# Nanobody design against an archaeal Nudix hydrolase domain-containing protein

Target sequence: MEEMLDVVNENDEVLRQASRKEAEAKGLLYRASHVFVFFDGRIIVEKRSQEKSKRPGHYSIVGETVQAGENFEHAARRGVHEETGLMAENLRLLRKIIIHDEKEKDNMVSSVFMCQGTGTIKKQDSEVEEILFMGEKEIEEFIKKEKKITPAFIAAFNVYKEAKND

Starting nanobody, numbered sequentially along the chain: QVQLVESGGGLVQAGGSLRLSCGASGTGINVNQMGWYRQASGKQRELVASILRSGFATYADSVKGRFTISRDNAKNTVYLQMNSLKPEDTAVYYCKAYATPSRIVSGYWGQGTQVTVSS

Every structure and effect described here is a computed prediction, with no binding measurements behind it.

## CDR2 and its neighboring loops

Step 1 mutates nanobody leucine 52 to asparagine, in CDR2, and predicted affinity falls. Leu52 lies against the target's Leu132, on a strand, and Phe142, on a helix. Asn52 reaches only Leu132, which nanobody Gln33 now touches too. A polar amide probably suits this hydrophobic patch poorly. The starting design remains the parent sequence, on which the next mutation is made.

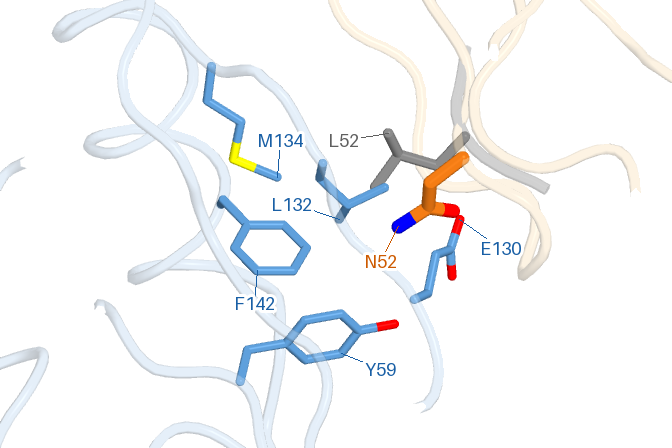
Leucine 52 to asparagine near target Leu132 and Phe142, with the old side chain gray, the new one orange and target residues blue. Here and below, any dashes link polar atoms that lie close in one sampled model; a bond that most other predictions lack is treated as absent in the text.

Step 2 combines glutamine 33 to asparagine in CDR1 with arginine 103 to glutamine in CDR3, and predicted affinity falls sharply. Asn33 keeps the hydrogen bond to the backbone of target Phe133 and adds contact with Leu132. Gln103 keeps the backbone bond to target Lys123, no longer brings a positive charge near Lys122, and hydrogen-bonds to Asp125. These contacts do not explain the drop. Both mutations are discarded.

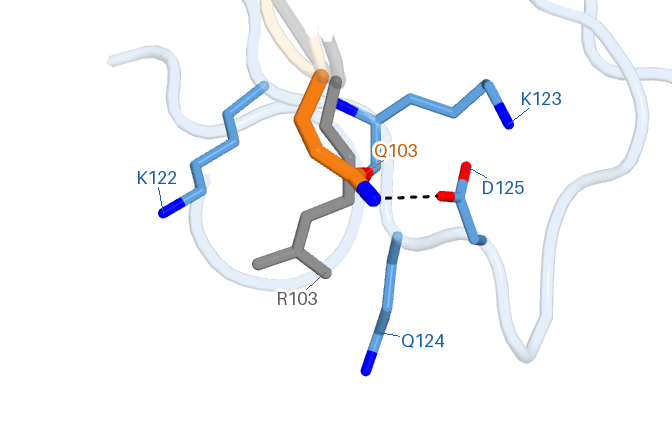
Arginine 103 to glutamine beside target Lys122, Lys123 and Asp125.

In step 3, asparagine 32 to aspartate, leucine 52 to lysine, arginine 53 to proline and isoleucine 104 to threonine bring a steep fall in predicted affinity. The variant cannot be placed reliably on the target, so its contacts are unknown. It may suffer from a charge at the hydrophobic patch, an acid near target Glu130, or the loss of Arg53's salt bridge to that glutamate. The parent sequence stays.

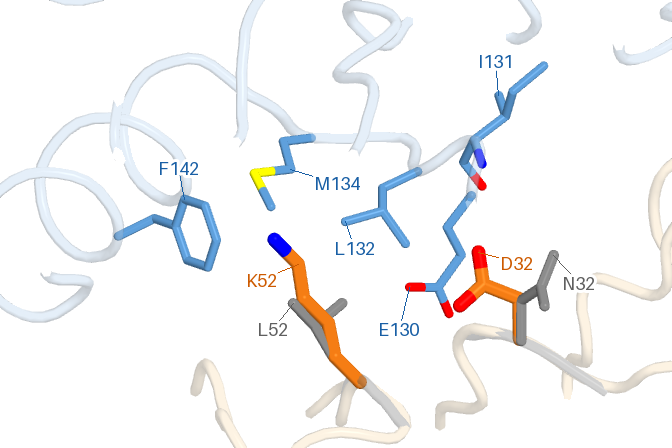
Leucine 52 to lysine and asparagine 32 to aspartate, overlaid on the earlier pose near target Glu130, Leu132 and Phe142.

With leucine 52 to isoleucine in step 4, predicted affinity rises. Ile52 touches the same target residues, Leu132 and Phe142, so the contacts offer no clear cause. Its branched shape may fit the patch better. This variant becomes the parent sequence.

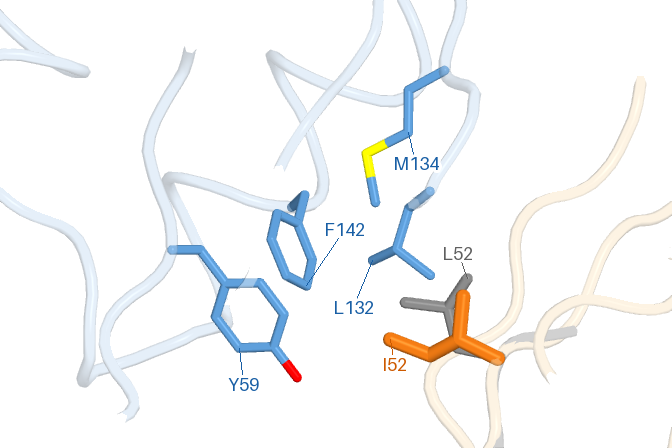
Leucine 52 to isoleucine against target Leu132, Met134 and Phe142.

## The target helix and the edge of CDR2

Step 5 pairs threonine 58 to serine in CDR2 with arginine 103 to glycine, and predicted affinity rises. Ser58 stays against Glu138 on the target helix but loses threonine's hydrogen bond to it, while nanobody Ser50 gains one. Gly103 gives up contact with target Asp125 yet holds the backbone bond to Lys123, which needs no side chain. Neither mutation can be credited alone, and both carry forward.

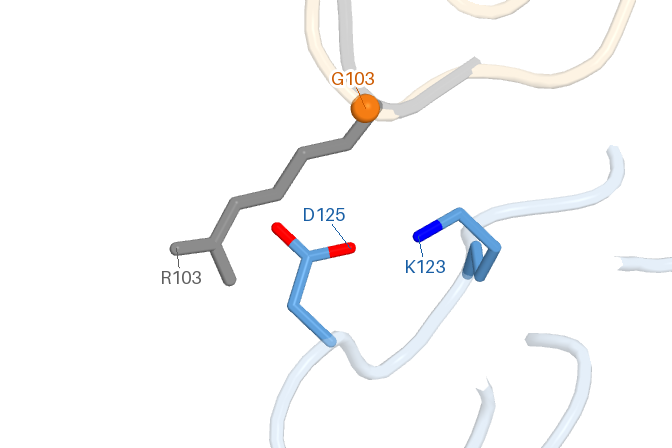
Arginine 103 to glycine near target Lys123 and Asp125.

Step 6 changes glutamine 33 to phenylalanine and serine 58 to phenylalanine, and predicted affinity falls a long way. Phe33 cannot hydrogen-bond to the target's Phe133 backbone and instead meets Arg42, to which nanobody Tyr37 now bonds. Phe58 spreads over target Lys137, Glu138 and Glu141. The nanobody also loses Ile52's contact with Phe142 and Asp61's salt bridge with Lys137, suggesting that the rings shift its seating. Neither mutation is kept.

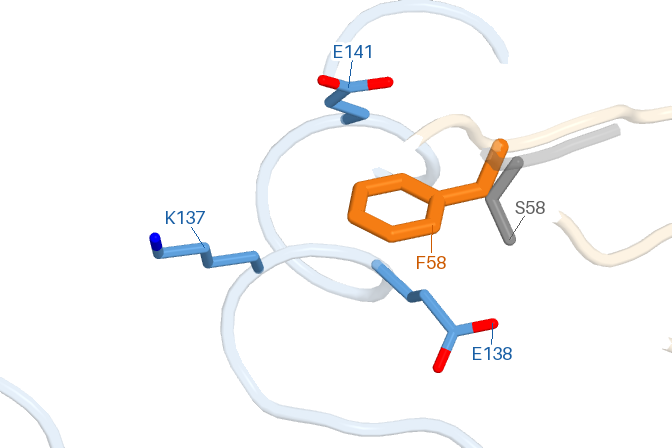
Serine 58 to phenylalanine over target Lys137, Glu138 and Glu141.

After serine 54 to threonine in step 7, predicted affinity holds steady. Either side chain at this CDR2 position only grazes target Tyr59, so the extra methyl group seems to have little to engage. The parent sequence retains serine.

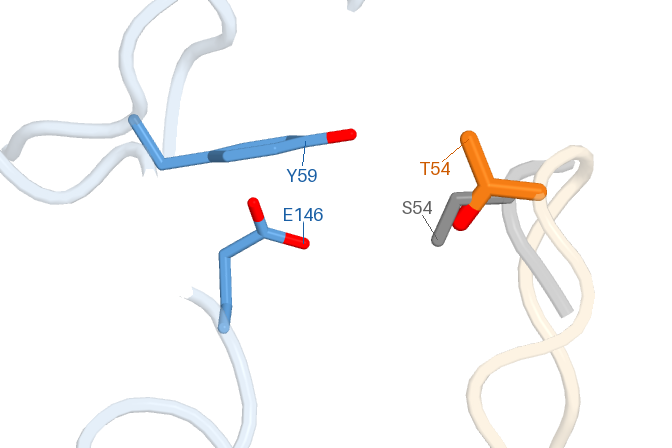
Serine 54 to threonine near target Tyr59 and Glu146.

## CDR1 and CDR3 along the target's strands and loop

Step 8 introduces asparagine 32 to proline, proline 101 to isoleucine, serine 102 to asparagine and serine 106 to glycine, and predicted affinity rises. Asn32 touches target Glu130 and hydrogen-bonds to the backbone of Ile131. Pro32 gives up that bond but rests on both Glu130 and Leu132, extending the nonpolar contact. The three CDR3 positions make no lasting target contact before or after, although nanobody Ile104 now reaches target Lys122. The gain could come from proline's fit or from a reshaped CDR3. All four mutations enter the parent sequence.

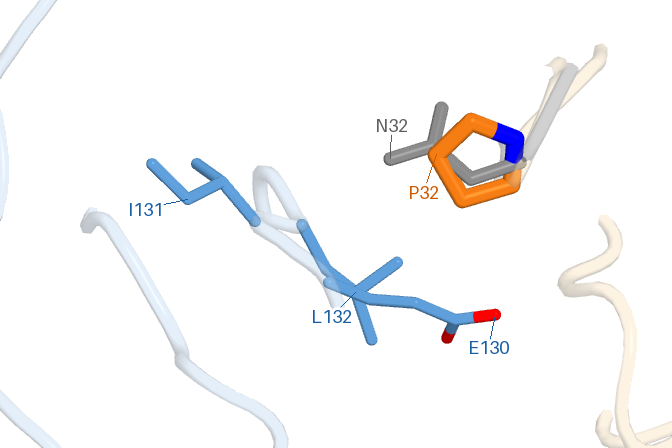
Asparagine 32 to proline beside target Glu130, Ile131 and Leu132.

Step 9 makes isoleucine 52 to phenylalanine, phenylalanine 56 to methionine, glycine 103 to tryptophan and valine 105 to leucine, and predicted affinity falls heavily. Phe52 keeps isoleucine's contacts with target Leu132, Met134 and Phe142, and Leu105 adds target Ile131 to valine's. Met56 holds Phe142 and Lys145 on the target helix but exchanges Glu141 for Glu146. Trp103 loses the backbone bond to target Lys123.

Elsewhere, nanobody Ser58 loses a hydrogen bond to Glu141, Ile104 leaves Lys122, and Asp61 approaches the like-charged Glu141. New bonds from nanobody Tyr37 to Arg42 and Ala57 to Lys145 apparently do not compensate. The added bulk may displace the binder, and the set is dropped.

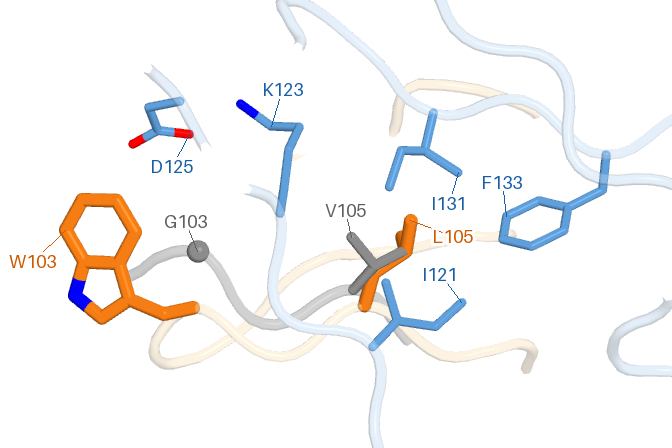
Valine 105 to leucine and glycine 103 to tryptophan near target Ile121, Lys123, Ile131 and Phe133.

Step 10 tries proline 32 to leucine, arginine 53 to glutamate, glycine 103 to valine and isoleucine 104 to tyrosine; predicted affinity falls. Leu32 loses target Leu132 and only brushes Glu130 and Ile131. Glu53 replaces the salt bridge to Glu130 with a pairing of like charges, a plausible penalty. Val103 keeps the backbone bond and touches target Lys122, while Tyr104 retains Lys122 but loses Thr120. The parent sequence is unchanged.

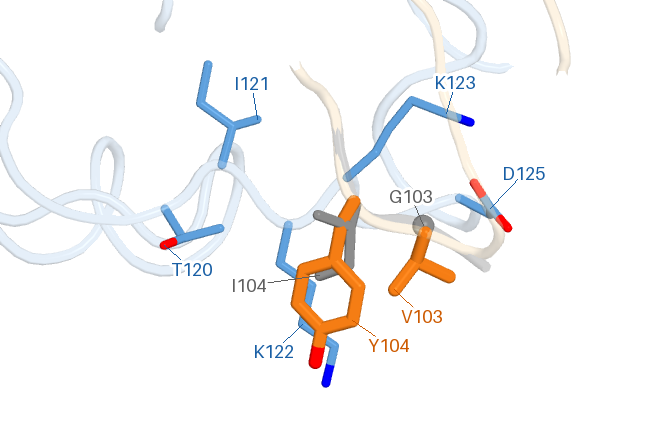
Glycine 103 to valine and isoleucine 104 to tyrosine along target Thr120, Lys122 and Lys123.

## The charged helix face and the hydrophobic patch

Serine 58 to aspartate, in step 11, leaves predicted affinity about level. Asp58 loses the hydrogen bond to target Glu141 and sits against the like-charged Glu138. Nanobody Lys64 loses its salt bridge to Glu141, while Phe56 gains contact with Glu138. The changes look mostly unfavorable, so the tolerance may reflect solvent exposure here. Serine stays.

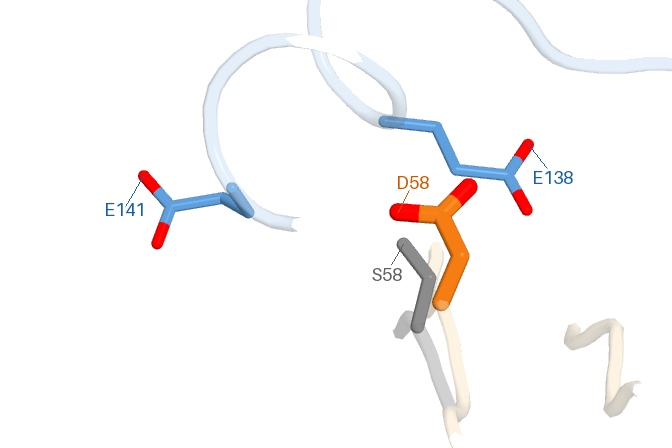
Serine 58 to aspartate beside target Glu138 and Glu141.

Step 12 brings glutamine 33 to isoleucine, isoleucine 52 to glycine, threonine 100 to asparagine and glycine 103 to aspartate, and predicted affinity falls sharply. No dependable binding arrangement emerges. Isoleucine cannot make glutamine's side-chain hydrogen bond, and glycine leaves nothing to cover the target's hydrophobic patch, so either could contribute. Nanobody Thr100 only skims target Lys123 in the parent sequence, which is retained.

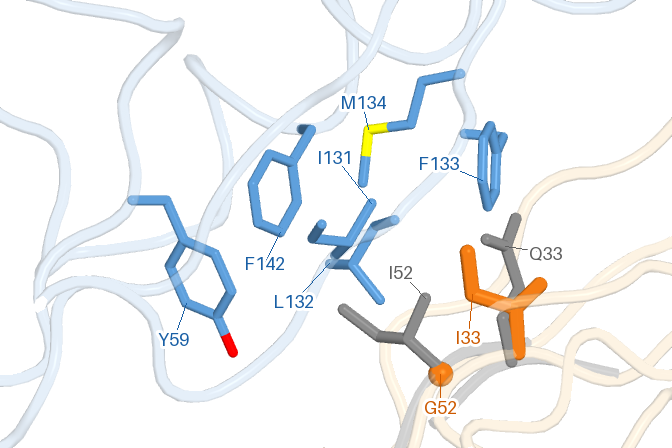
Glutamine 33 to isoleucine and isoleucine 52 to glycine, overlaid on the earlier pose near target Leu132, Phe133 and Phe142.

## The Lys123 loop and the Glu130 strand

In step 13, serine 58 to tyrosine, asparagine 102 to serine, glycine 103 to arginine and valine 105 to isoleucine leave predicted affinity essentially unchanged. Tyr58 trades a hydrogen bond for broader contact with target Lys137, Glu138 and Glu141, and Ser102 stays clear of the target. Arg103 touches target Asp125 and the like-charged Lys122, while Ile105 adds Ile131. The backbone bonds to Lys123 and Ile121 both survive, which may explain the tolerance. None of the mutations is adopted.

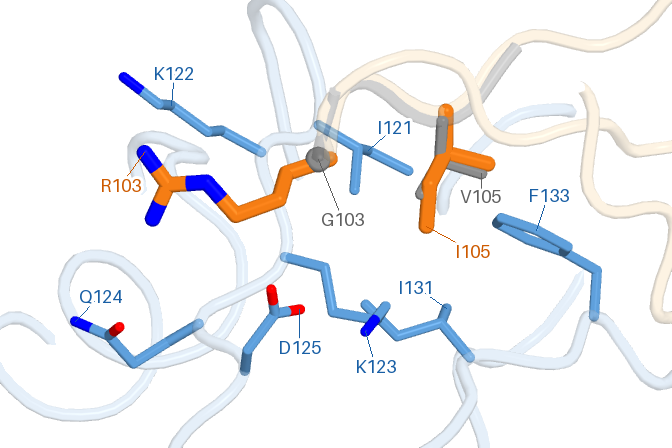
Valine 105 to isoleucine and glycine 103 to arginine near target Ile121, Lys122, Asp125 and Ile131.

Step 14 restores two starting residues through isoleucine 52 to leucine and glycine 103 to arginine, and predicted affinity hardly moves. Leu52 loses target Met134 but holds Leu132 and Phe142. Arg103 keeps its backbone bond and again meets Lys122 and Asp125. Any advantage of Ile52 or Gly103 may therefore be small or depend on the surrounding sequence. Both remain in the parent sequence.

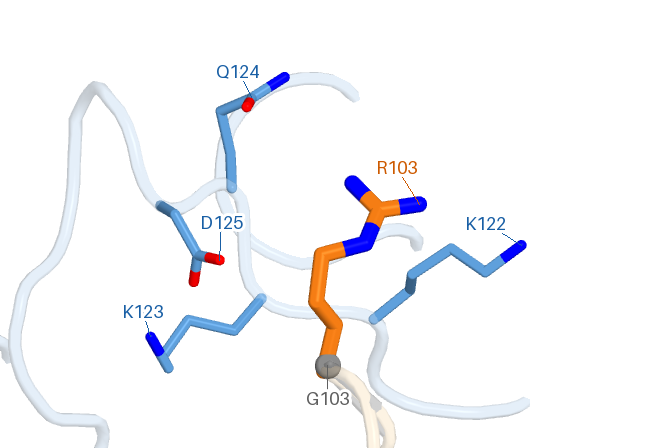
Glycine 103 to arginine beside target Lys122, Lys123 and Asp125.

With arginine 53 to isoleucine and glycine 103 to phenylalanine in step 15, predicted affinity stays much the same. Ile53 forfeits the salt bridge and scarcely reaches target Glu130, while Phe103 keeps the backbone bond and leans on target Asp125. The salt bridge seems dispensable, unless the new ring contact offsets its loss. The pair is not carried forward.

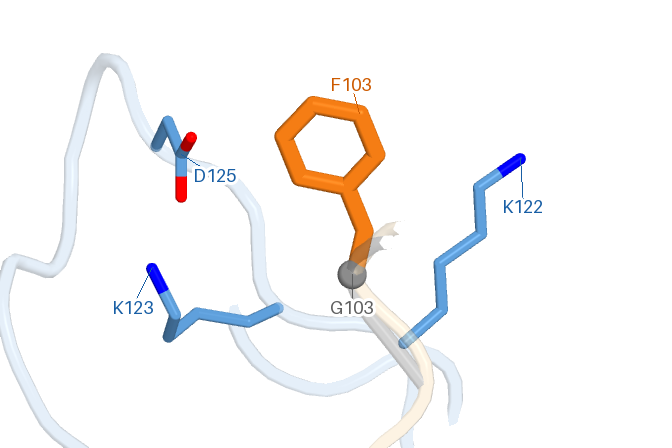
Glycine 103 to phenylalanine near target Lys122, Lys123 and Asp125.

Step 16 mutates proline 32 to tyrosine and glutamine 33 to leucine, and predicted affinity falls steeply. The position of this variant on the target is uncertain. Leucine removes the amide that bonds to the target's Phe133 backbone, and tyrosine may be too large for proline's place against Glu130 and Leu132. Both are discarded.

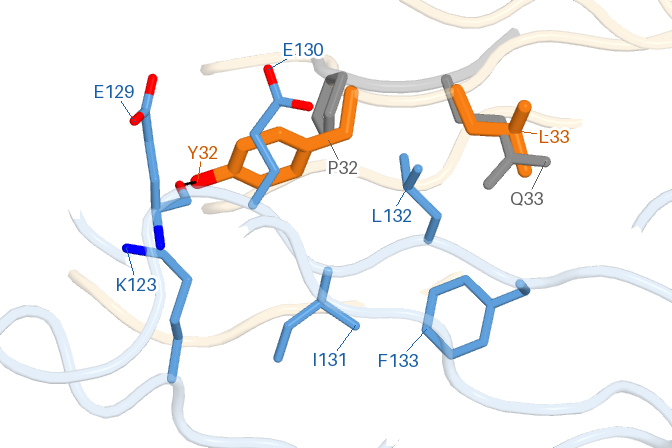
Proline 32 to tyrosine and glutamine 33 to leucine near target Glu130, Leu132 and Phe133.

## The resulting interface

The best design is the parent sequence from step 8, which also carries the mutations of steps 4 and 5. Its predicted affinity is far above that of the starting nanobody, and its interface is modelled with confidence.

Final sequence: QVQLVESGGGLVQAGGSLRLSCGASGTGINVPQMGWYRQASGKQRELVASIIRSGFASYADSVKGRFTISRDNAKNTVYLQMNSLKPEDTAVYYCKAYATINGIVGGYWGQGTQVTVSS

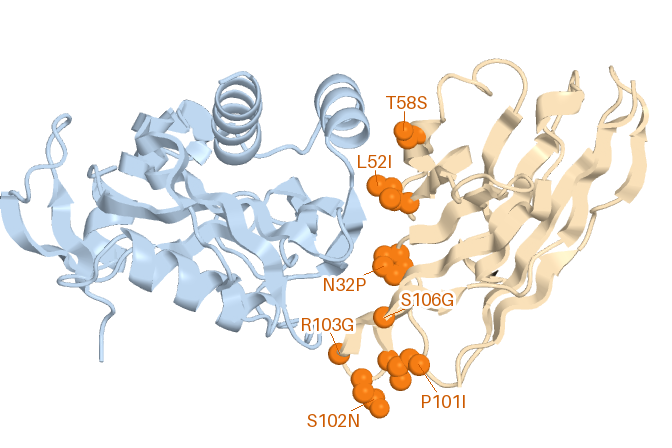
The whole final complex, with the target pale blue, the nanobody pale orange and side chains that differ from the start as orange spheres.

## What the target wants from a binder

The predictions favor a medium-sized aliphatic side chain, isoleucine or leucine, at nanobody position 52, over the target's patch of Leu132, Met134 and Phe142. Pro32 and Phe56 flank this contact in the best design, though neither is tested alone. Glutamine is favored at 33, where it bonds to the target's Phe133 backbone. Every variant replacing it falls far in predicted affinity, albeit always alongside other mutations.

CDR3 holds the target loop through backbone bonds from nanobody position 103 to Lys123 and from 105 to Ile121. Glycine, arginine or phenylalanine can serve at 103. Valine or isoleucine suits 105, which joins nanobody Tyr98 against target Phe133. Position 58 accepts serine, aspartate or tyrosine, and 53 can apparently do without its positive charge.

The predictions argue against a polar residue at 52 and, less directly, against removing that side chain, replacing Gln33, placing an acid at 53 opposite target Glu130, or enlarging several interface residues at once in a way that breaks CDR3's backbone pairing.